Mutating an antibody Fv against a prenyltransferase/squalene oxidase repeat protein

A cysteine on a helix, flanked by charged and hydrophobic side chains, marks this site on a prenyltransferase/squalene oxidase repeat-containing protein from Candidatus Aquicultor secundus. All structures here are modeled, and every verdict on binding is a prediction drawn from them, with nothing measured.

Target sequence: YKGGFTLMAFGRNSIQPQNPDLINQTIYYLSNEQNDDGGFGPWKNHPIGSDPWSTGITLVGLTSYPGLVDKKVIERAVEWLCKNQLPSGYWKYHFIDEGSAYAYWGLTEALKFLGEI

Starting Fv: VH: DVQLQESGPSLVKPSQTLSLTCSVTGDSISSDEWSWIRKFPGNRLEYMGYVYNDRSNDYNPSLKSRISITRDTSKNQYYLDLNSVTTEDTATYYCANLTDGYWGQGTLVTVSA VL: DIVLTQSPATLSVTPGNSVSLSCRASQSVNILLHWYQQKSHESPRLLIKFAFILYSGIPSRFSGSGSGTDFTLSINSVETEDFGMYFCQQWSRYTRTFGGGTKLEIK

Folding the sequences together gives this model.
């Protein structure tokens, strides 16, 4: 999840890092951390599995770089969020408001990304 | 571009095994889901199942006892085996990547004595 | 299994007019619903992903809407190449299912 925050900081603030390879390396790392169900956890194969907070913030980060991220990674995470969304519109998380806020933000950014191309 | 091509017999006798091959070019089958779908007379589409990674295959429950979907990544091909066919298995069979919406041309398989 | 019910079964339209095709799911599929077009002797063509995301290369006269159980595919100003079968397909469950289809034909 730390990589998602890093990508979010650079992408959303229109700031480029001193080492441009950092962005590519972080996108590669996060893409390889995607669980088999399409979601993200604190790290790959974490015992809690995929969670809405980690999935949400990772989507925010990855969608800040449309030319670099694999579209299939984004689509699989959207699928996970949709399959795991409660009828209330929330997601299960130990801090339900925070988990759902990041899940919603990530989902919204991902759908915008997919609708643009 | 990604292309999928079905191959196999067009006529199979009842009680035999229907075996089809999907050849994929333009993408690797080592990742993503690669599916078989069939279209019956009357335009009804039925999802049959997929192969995904080496970790799981998921089959339509109505076919689970007689279907097998396998792959050979070195040939970039995946396969359908449907055992104990009846005339009700007569359909056009498609291989497809449903995630990206790529489909083969389809192959008509008739089950008839 | 999730049953997808498409209506009407056949829709006759004069080119230039707009139409709406309905797909109703027996239980919620969230936005995990795709729309396909299939013309005679062709493979299905993906039009819409995630209920409303227009697939690459698909004309903007196509649009999708809905979530949960009720979905609509709209075609603004139908063109002659739009005639054919339209299917909805859900992937909310591992056993993916298709609707019975709507035939769009010239009036």
């Amino acid at each position: 999840y730390k990589g998602g925050f890093t990508l979010m900081a650079f992408g959303r603030n229109s700031i480029q890092p001193q080492n441009p390879d950092l962005i590519n390396q972080t996108i590669y790392y996060l893409s390889n951390e995607q669980n088999d169900d399409g979601g993200f956890g604190p790290w790959k194969n974490h015992p809690i599995g995929s969670d809405p907070w980690s999935t949400g913030i990772t989507l925010v980060g990855l969608t800040s770089y449309p030319g670099l991220v694999d579209k299939k990674v984004i689509e699989r995470a959207v699928e996970w969020l949709c399959k795991n969304q409660l009828p209330s519109g929330y997601w299960k998380y130990h801090f339900i408001d925070e988990g759902s806020a990041y899940a919603y933000w990530g989902l919204t950014e991902a759908l915008k990304f997919l609708g643009e191309i | 571009d990604v292309q999928l091509q079905e191959s196999g017999p067009s006529l199979v006798k009842p009680s035999q095994t229907l075996s089809l091959t999907c050849s994929v070019t333009g993408d690797s089958i080592s990742s993503d889901e690669w599916s078989w779908i069939r279209k019956f007379p009357g335009n009804r589409l039925e999802y049959m199942g997929y192969v995904y990674n080496d970790r799981s295959n998921d089959y339509n429950p109505s076919l689970k006892s007689r279907i097998s979907i396998t792959r050979d990544t070195s040939k970039n091909q995946y396969y359908l085996d449907l055992n104990s066919v009846t005339t009700e298995d007569t359909a056009t069979y498609y291989c497809a990547n449903l995630t990206d919406g790529y489909w083969g041309q389809g192959t008509l398989v008739t089950v008839s004595a | 299994d999730i049953v997808l019910t498409q209506s009407p079964a056949t829709l006759s339209v004069t080119p230039g007019n707009s139409v709406s095709l309905s797909c109703r799911a027996s239980q919620s599929v969230n936005i995990l619903l795709h729309w396909y077009q299939q013309k005679s002797h062709e493979s299905p063509r993906l039009l819409i992903k995630f209920a409303f995301i227009l697939y690459s290369g698909i004309p903007s006269r196509f649009s999708g809407s809905g979530s949960g159980t009720d979905f609509t595919l709209s075609i603004n100003s139908v063109e002659t190449e739009d005639f054919g079968m339209y299917f909805c397909q859900q992937w909310s469950r591992y056993t993916r299912t298709f609707g019975g289809g709507t035939k769009l034909e010239i009036k």

Numbering runs sequentially along each chain. Antibody residues carry VH or VL, and all others belong to the target. VL covers the cysteine, Cys82, and nearby Val78, Leu111 and Leu114, while VH meets Asp36, Lys72 and Arg76. Each variant is built on and compared with the reference, the best design so far, which is initially the starting Fv.

VH p.Arg55Asn + VL p.Ile53Pro ranks far lower. In the reference, VH Arg55 forms a salt bridge with Asp36, and VL Ile53 in CDR-L2 rests against Leu114 and Gly115. Asparagine drops the charge and proline constrains the backbone, but the variant has no reliable pose to show which matters.

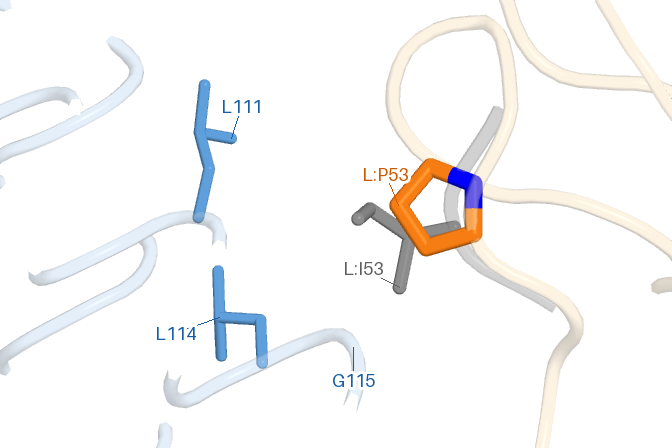
VL p.Ile53Pro overlaid on the reference pose near Leu114 and Gly115, with the old side chain gray, the new one orange and target residues blue. These views use one predicted model apiece and draw its polar contacts as dashes; the text goes by what most predictions agree on, which may be fewer bonds.

VL p.Leu32Trp + VL p.Lys49Asn also ranks far lower. VL Leu32 in CDR-L1 nestles against Glu79, Cys82 and Lys83, and framework VL Lys49 pairs with Glu75. The model cannot place this variant confidently, and either tryptophan's bulk or the lost charge could be responsible.

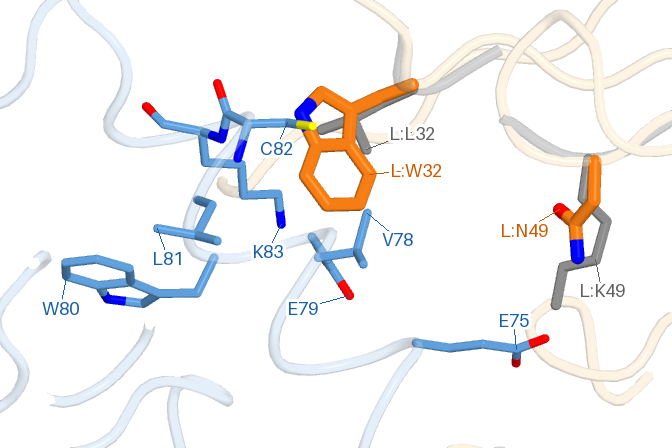
VL p.Leu32Trp + VL p.Lys49Asn overlaid on the reference pose near Glu75, Glu79, Cys82 and Lys83.

On its own, VL p.Leu32Val drops far below the reference, with no dependable pose. Valine is hydrophobic too, but it is shorter and branches next to the backbone, so it may miss the surface that leucine reaches.

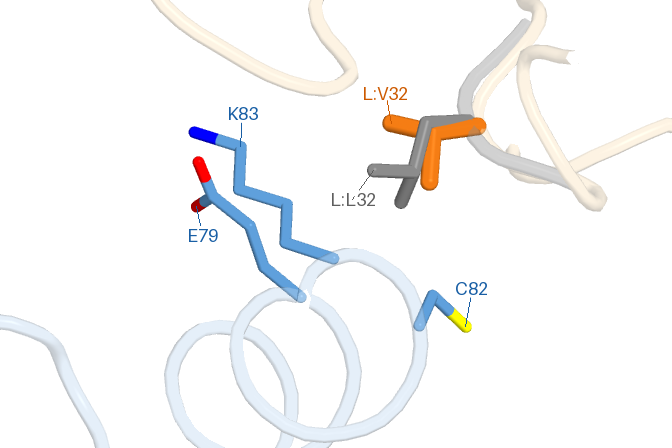
VL p.Leu32Val overlaid on the reference pose beside Glu79, Cys82 and Lys83.

For VL p.Ile31Met, the rank is much lower. VL Ile31 lies against Cys82 and Leu111, and the methionine variant finds no convincing placement. A compact, branched side chain may fill this spot better than a long, flexible one.

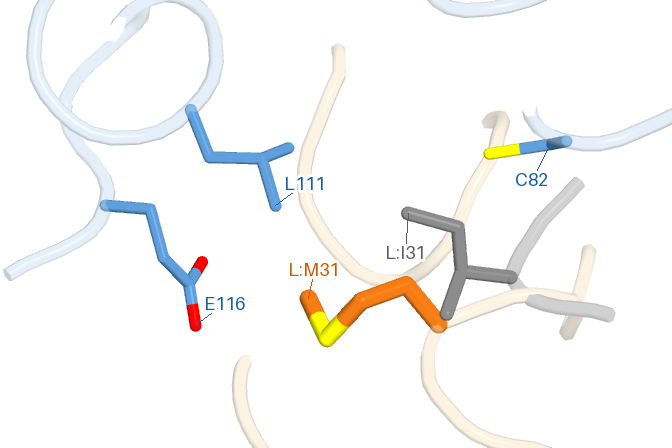
VL p.Ile31Met near Cys82, Leu111 and Glu116.

VH p.Asp100Thr + VL p.Leu32Ile ranks far lower, its pose uncertain. VH Asp100 in CDR-H3 sits near the like-charged Glu75 but forms a salt bridge with Lys72, which threonine cannot do. The two effects are inseparable, although all three replacements of VL Leu32 are consistent with a need for leucine's particular shape.

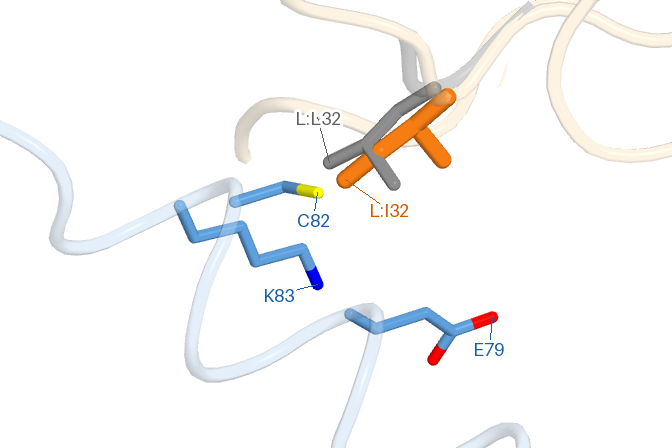
VL p.Leu32Ile beside Glu79, Cys82 and Lys83.

VH p.Arg55Asp ranks level with the reference, which stays in place. The new CDR-H2 aspartate has no lasting target contact, so the bridge to Asp36 is gone, and VH Asp54 now lies close to that same acid. The bridge appears dispensable, casting suspicion on the proline in the earlier pair without isolating it.

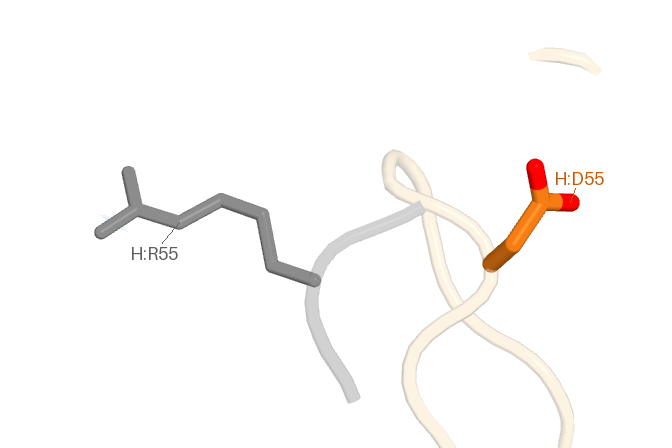
VH p.Arg55Asp with the old binder overlaid on the new pose and no target residue near enough to draw.

With VL p.Asn30Glu, the design ranks far lower. VL Asn30 in CDR-L1 touches Cys82 and hydrogen-bonds to both its backbone and Gln85. No trustworthy pose emerges for glutamate, which is longer, charged and unable to donate a hydrogen bond as the amide can.

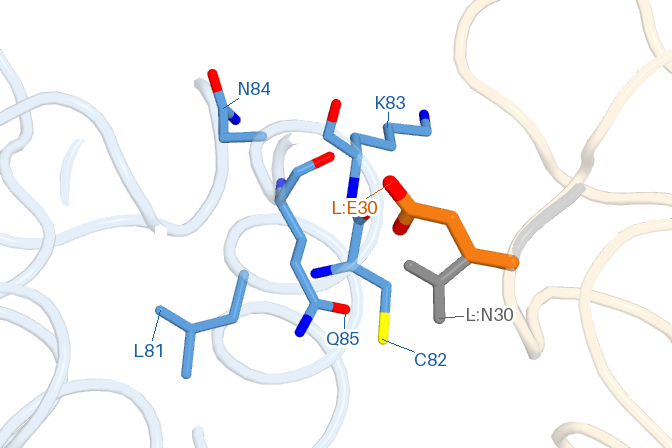
VL p.Asn30Glu overlaid on the reference pose near Cys82, Lys83 and Gln85.

VH p.Asp100Ser + VL p.Asn30Trp lands far lower as well, without a settled pose. Serine removes a charged partner of Lys72, while tryptophan puts a large ring where the amide meets Cys82 and Gln85. Either could account for the drop.

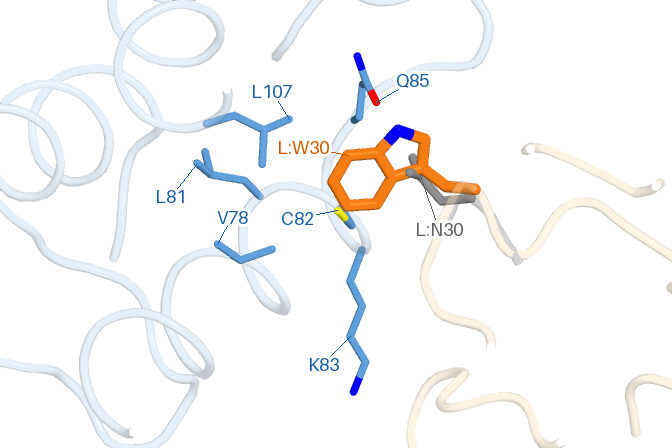
VL p.Asn30Trp overlaid on the reference pose near Val78, Cys82 and Gln85.

Taken alone, VL p.Asn30Tyr ranks much lower and cannot be positioned with confidence. Tyrosine can donate a hydrogen bond, but much farther from the backbone. All three replacements are larger than asparagine, suggesting that the position needs a small polar group with the right reach.

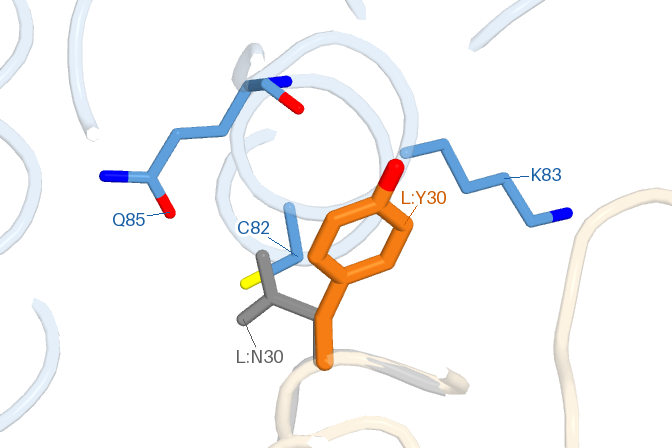
VL p.Asn30Tyr overlaid on the reference pose beside Cys82, Lys83 and Gln85.

VH p.Glu33Arg ranks higher and becomes the reference. The original CDR-H1 glutamate has no steady hold on the target, whereas arginine hydrogen-bonds to the backbone of Asp36, and VL Trp91 gains contact with Lys83. A long, positive side chain probably suits the nearby acids well enough to offset its closeness to Arg76.

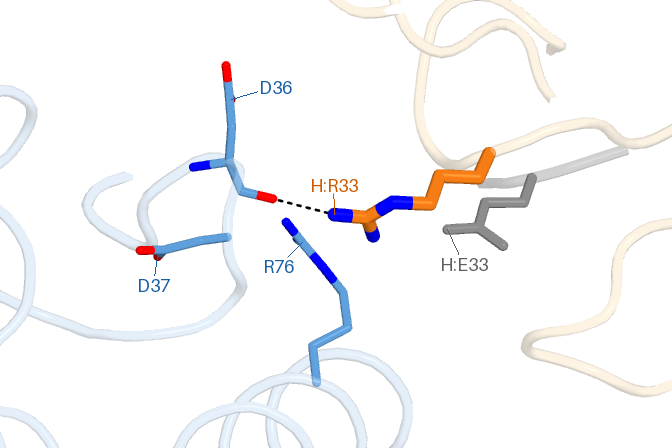
VH p.Glu33Arg near Asp36, Asp37 and Arg76.

VH p.Tyr52Gln + VH p.Thr99Asp ranks higher than that reference and replaces it. VH Tyr52 in CDR-H2 leans on Asp36 and hydrogen-bonds to Arg76. Glutamine keeps the Asp36 contact but bonds to that residue's backbone instead of Arg76. In CDR-H3, a threonine that only grazes Glu75 becomes an aspartate near Glu79, an unfavorable pairing on its face.

The neighbors shift too. VL Trp91 loses its packing with Lys83, while VH Arg33 leaves the Asp36 backbone, lies along Arg76 and forms a salt bridge with Glu79, near the like-charged Lys83. This rearrangement may explain the gain, but neither mutation can be credited alone.

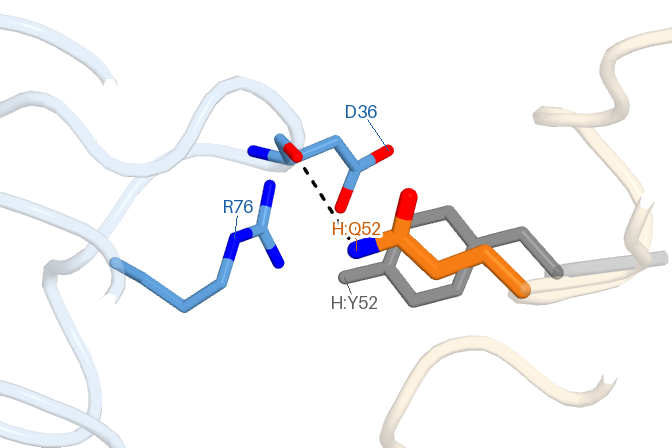
VH p.Tyr52Gln beside Asp36 and Arg76.

VH p.Ser56Asn leaves the rank essentially unchanged and is not kept. Both side chains merely brush Asp36 from CDR-H2, so the amide adds no bond, and VH Gln52 loses its packing there at no apparent cost.

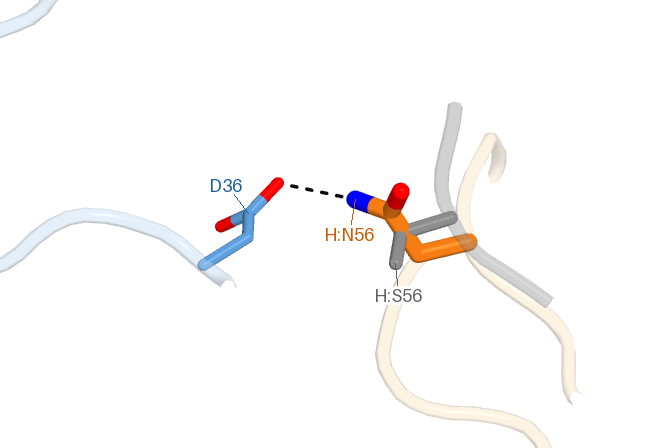
VH p.Ser56Asn near Asp36.

VH p.Arg55Met ties with the reference and is set aside. By now the arginine has no persistent target contact, and methionine makes none either, further evidence that this charge matters little.

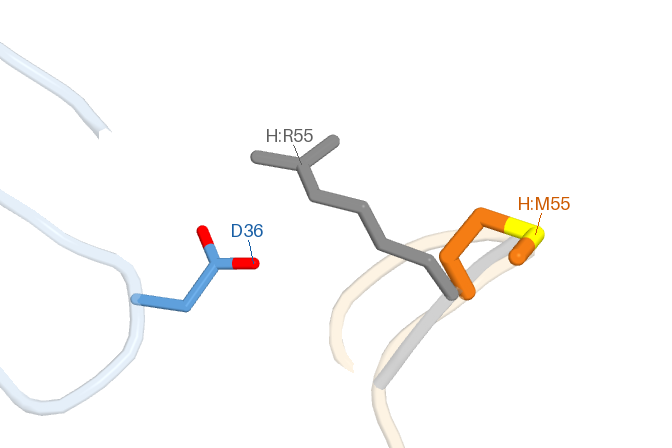
VH p.Arg55Met near Asp36.

VL p.Ser92Met + VL p.Arg96Tyr ranks about the same, so the reference stands. In CDR-L3, methionine presses against Lys83, which serine hardly reaches, and tyrosine hydrogen-bonds to that lysine where arginine has no stable contact. VH Gln52 loses its packing on Asp36, and the added contacts bring no net predicted gain.

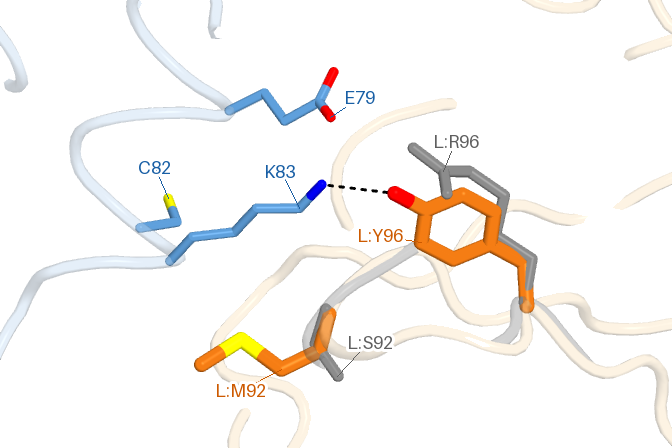
VL p.Ser92Met + VL p.Arg96Tyr near Glu79, Cys82 and Lys83.

VL p.Phe50Tyr ranks lower. Both rings in CDR-L2 sit against Glu75, Val78 and Leu114, but VH Arg33 loses its packing with Arg76, and VH Gln52 loses both contacts with Asp36. The hydroxyl may fit this largely hydrophobic patch poorly and shift the Fv, though the local contacts do not show why.

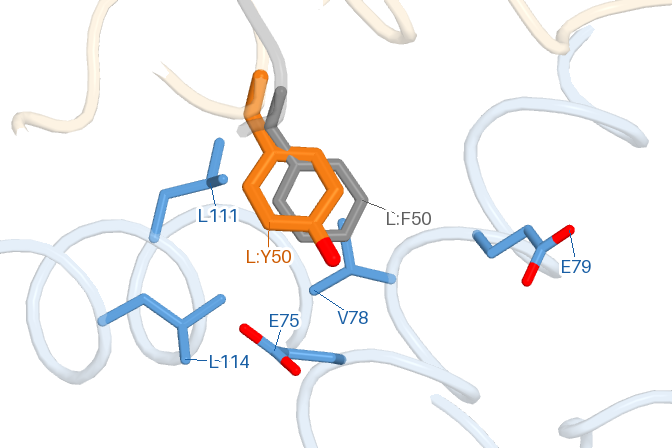
VL p.Phe50Tyr among Glu75, Val78, Leu111 and Leu114.

By itself, VL p.Ser92Met ranks alongside the reference and is not adopted. Methionine extends a marginal Lys83 contact into packing with both Cys82 and Lys83, while VH Gln52 again stops packing on Asp36. Extra coverage here seems to add little.

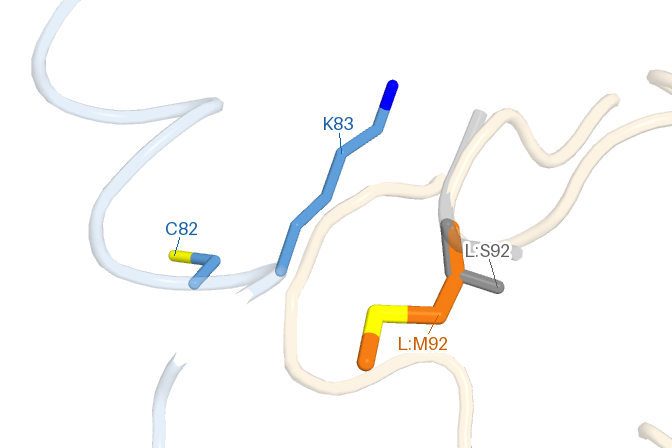
VL p.Ser92Met beside Cys82 and Lys83.

VH p.Gln52Asn + VL p.Ser92Gln makes no clear difference to the rank, and the reference remains. The shorter asparagine loses glutamine's hold on Asp36, and the bond from VH Asn53 to Asp36 goes too. VL Gln92, replacing a serine at the fringe of Lys83, bonds to the Cys82 backbone. Gain and loss may cancel, or both may be small.

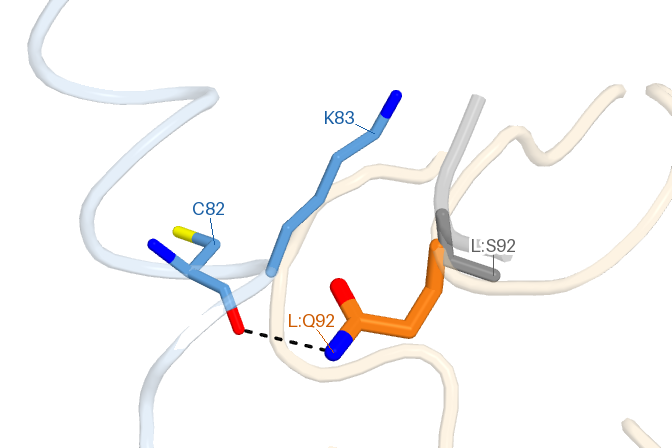
VL p.Ser92Gln beside Cys82 and Lys83.

The best design overall carries VH p.Glu33Arg + VH p.Tyr52Gln + VH p.Thr99Asp, with VL unchanged. It ranks far higher than the start, and its predicted interface is moderately confident.

Final Fv: VH: DVQLQESGPSLVKPSQTLSLTCSVTGDSISSDRWSWIRKFPGNRLEYMGYVQNDRSNDYNPSLKSRISITRDTSKNQYYLDLNSVTTEDTATYYCANLDDGYWGQGTLVTVSA VL: DIVLTQSPATLSVTPGNSVSLSCRASQSVNILLHWYQQKSHESPRLLIKFAFILYSGIPSRFSGSGSGTDFTLSINSVETEDFGMYFCQQWSRYTRTFGGGTKLEIK

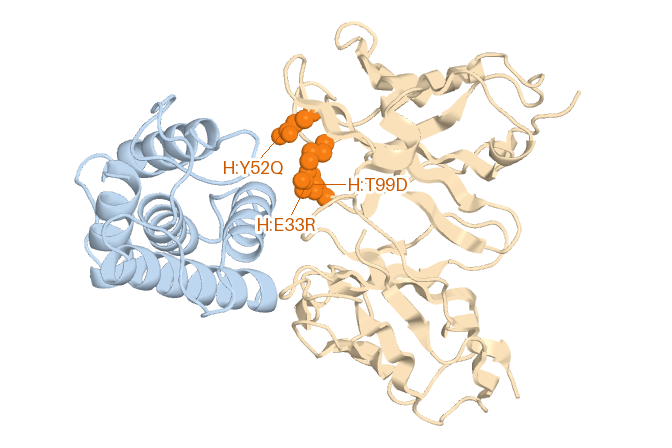
The final complex, with the target pale blue, the Fv pale orange and the mutated side chains as orange spheres.

Against this target, the predictions favor a closely fitted VL around Cys82: a small amide at VL 30, isoleucine at VL 31 and leucine at VL 32. They also favor phenylalanine over tyrosine at VL 50. VL Phe52 and VL Ile53 complete the hydrophobic cover, VL Lys49 pairs with Glu75, and VH Asp32 and VH Asp100 hold Lys72, though none of these five is mutated alone.

The predicted gains come from VH, with arginine at VH 33 reaching the target's acidic residues, and glutamine at VH 52 together with aspartate at VH 99. VH 55, VH 56 and VL 92 tolerate several changes without improving. The predictions argue against enlarging VL Asn30, reshaping VL Ile31 or VL Leu32, adding a hydroxyl to VL Phe50, and assuming that another contact at the rim means a better design.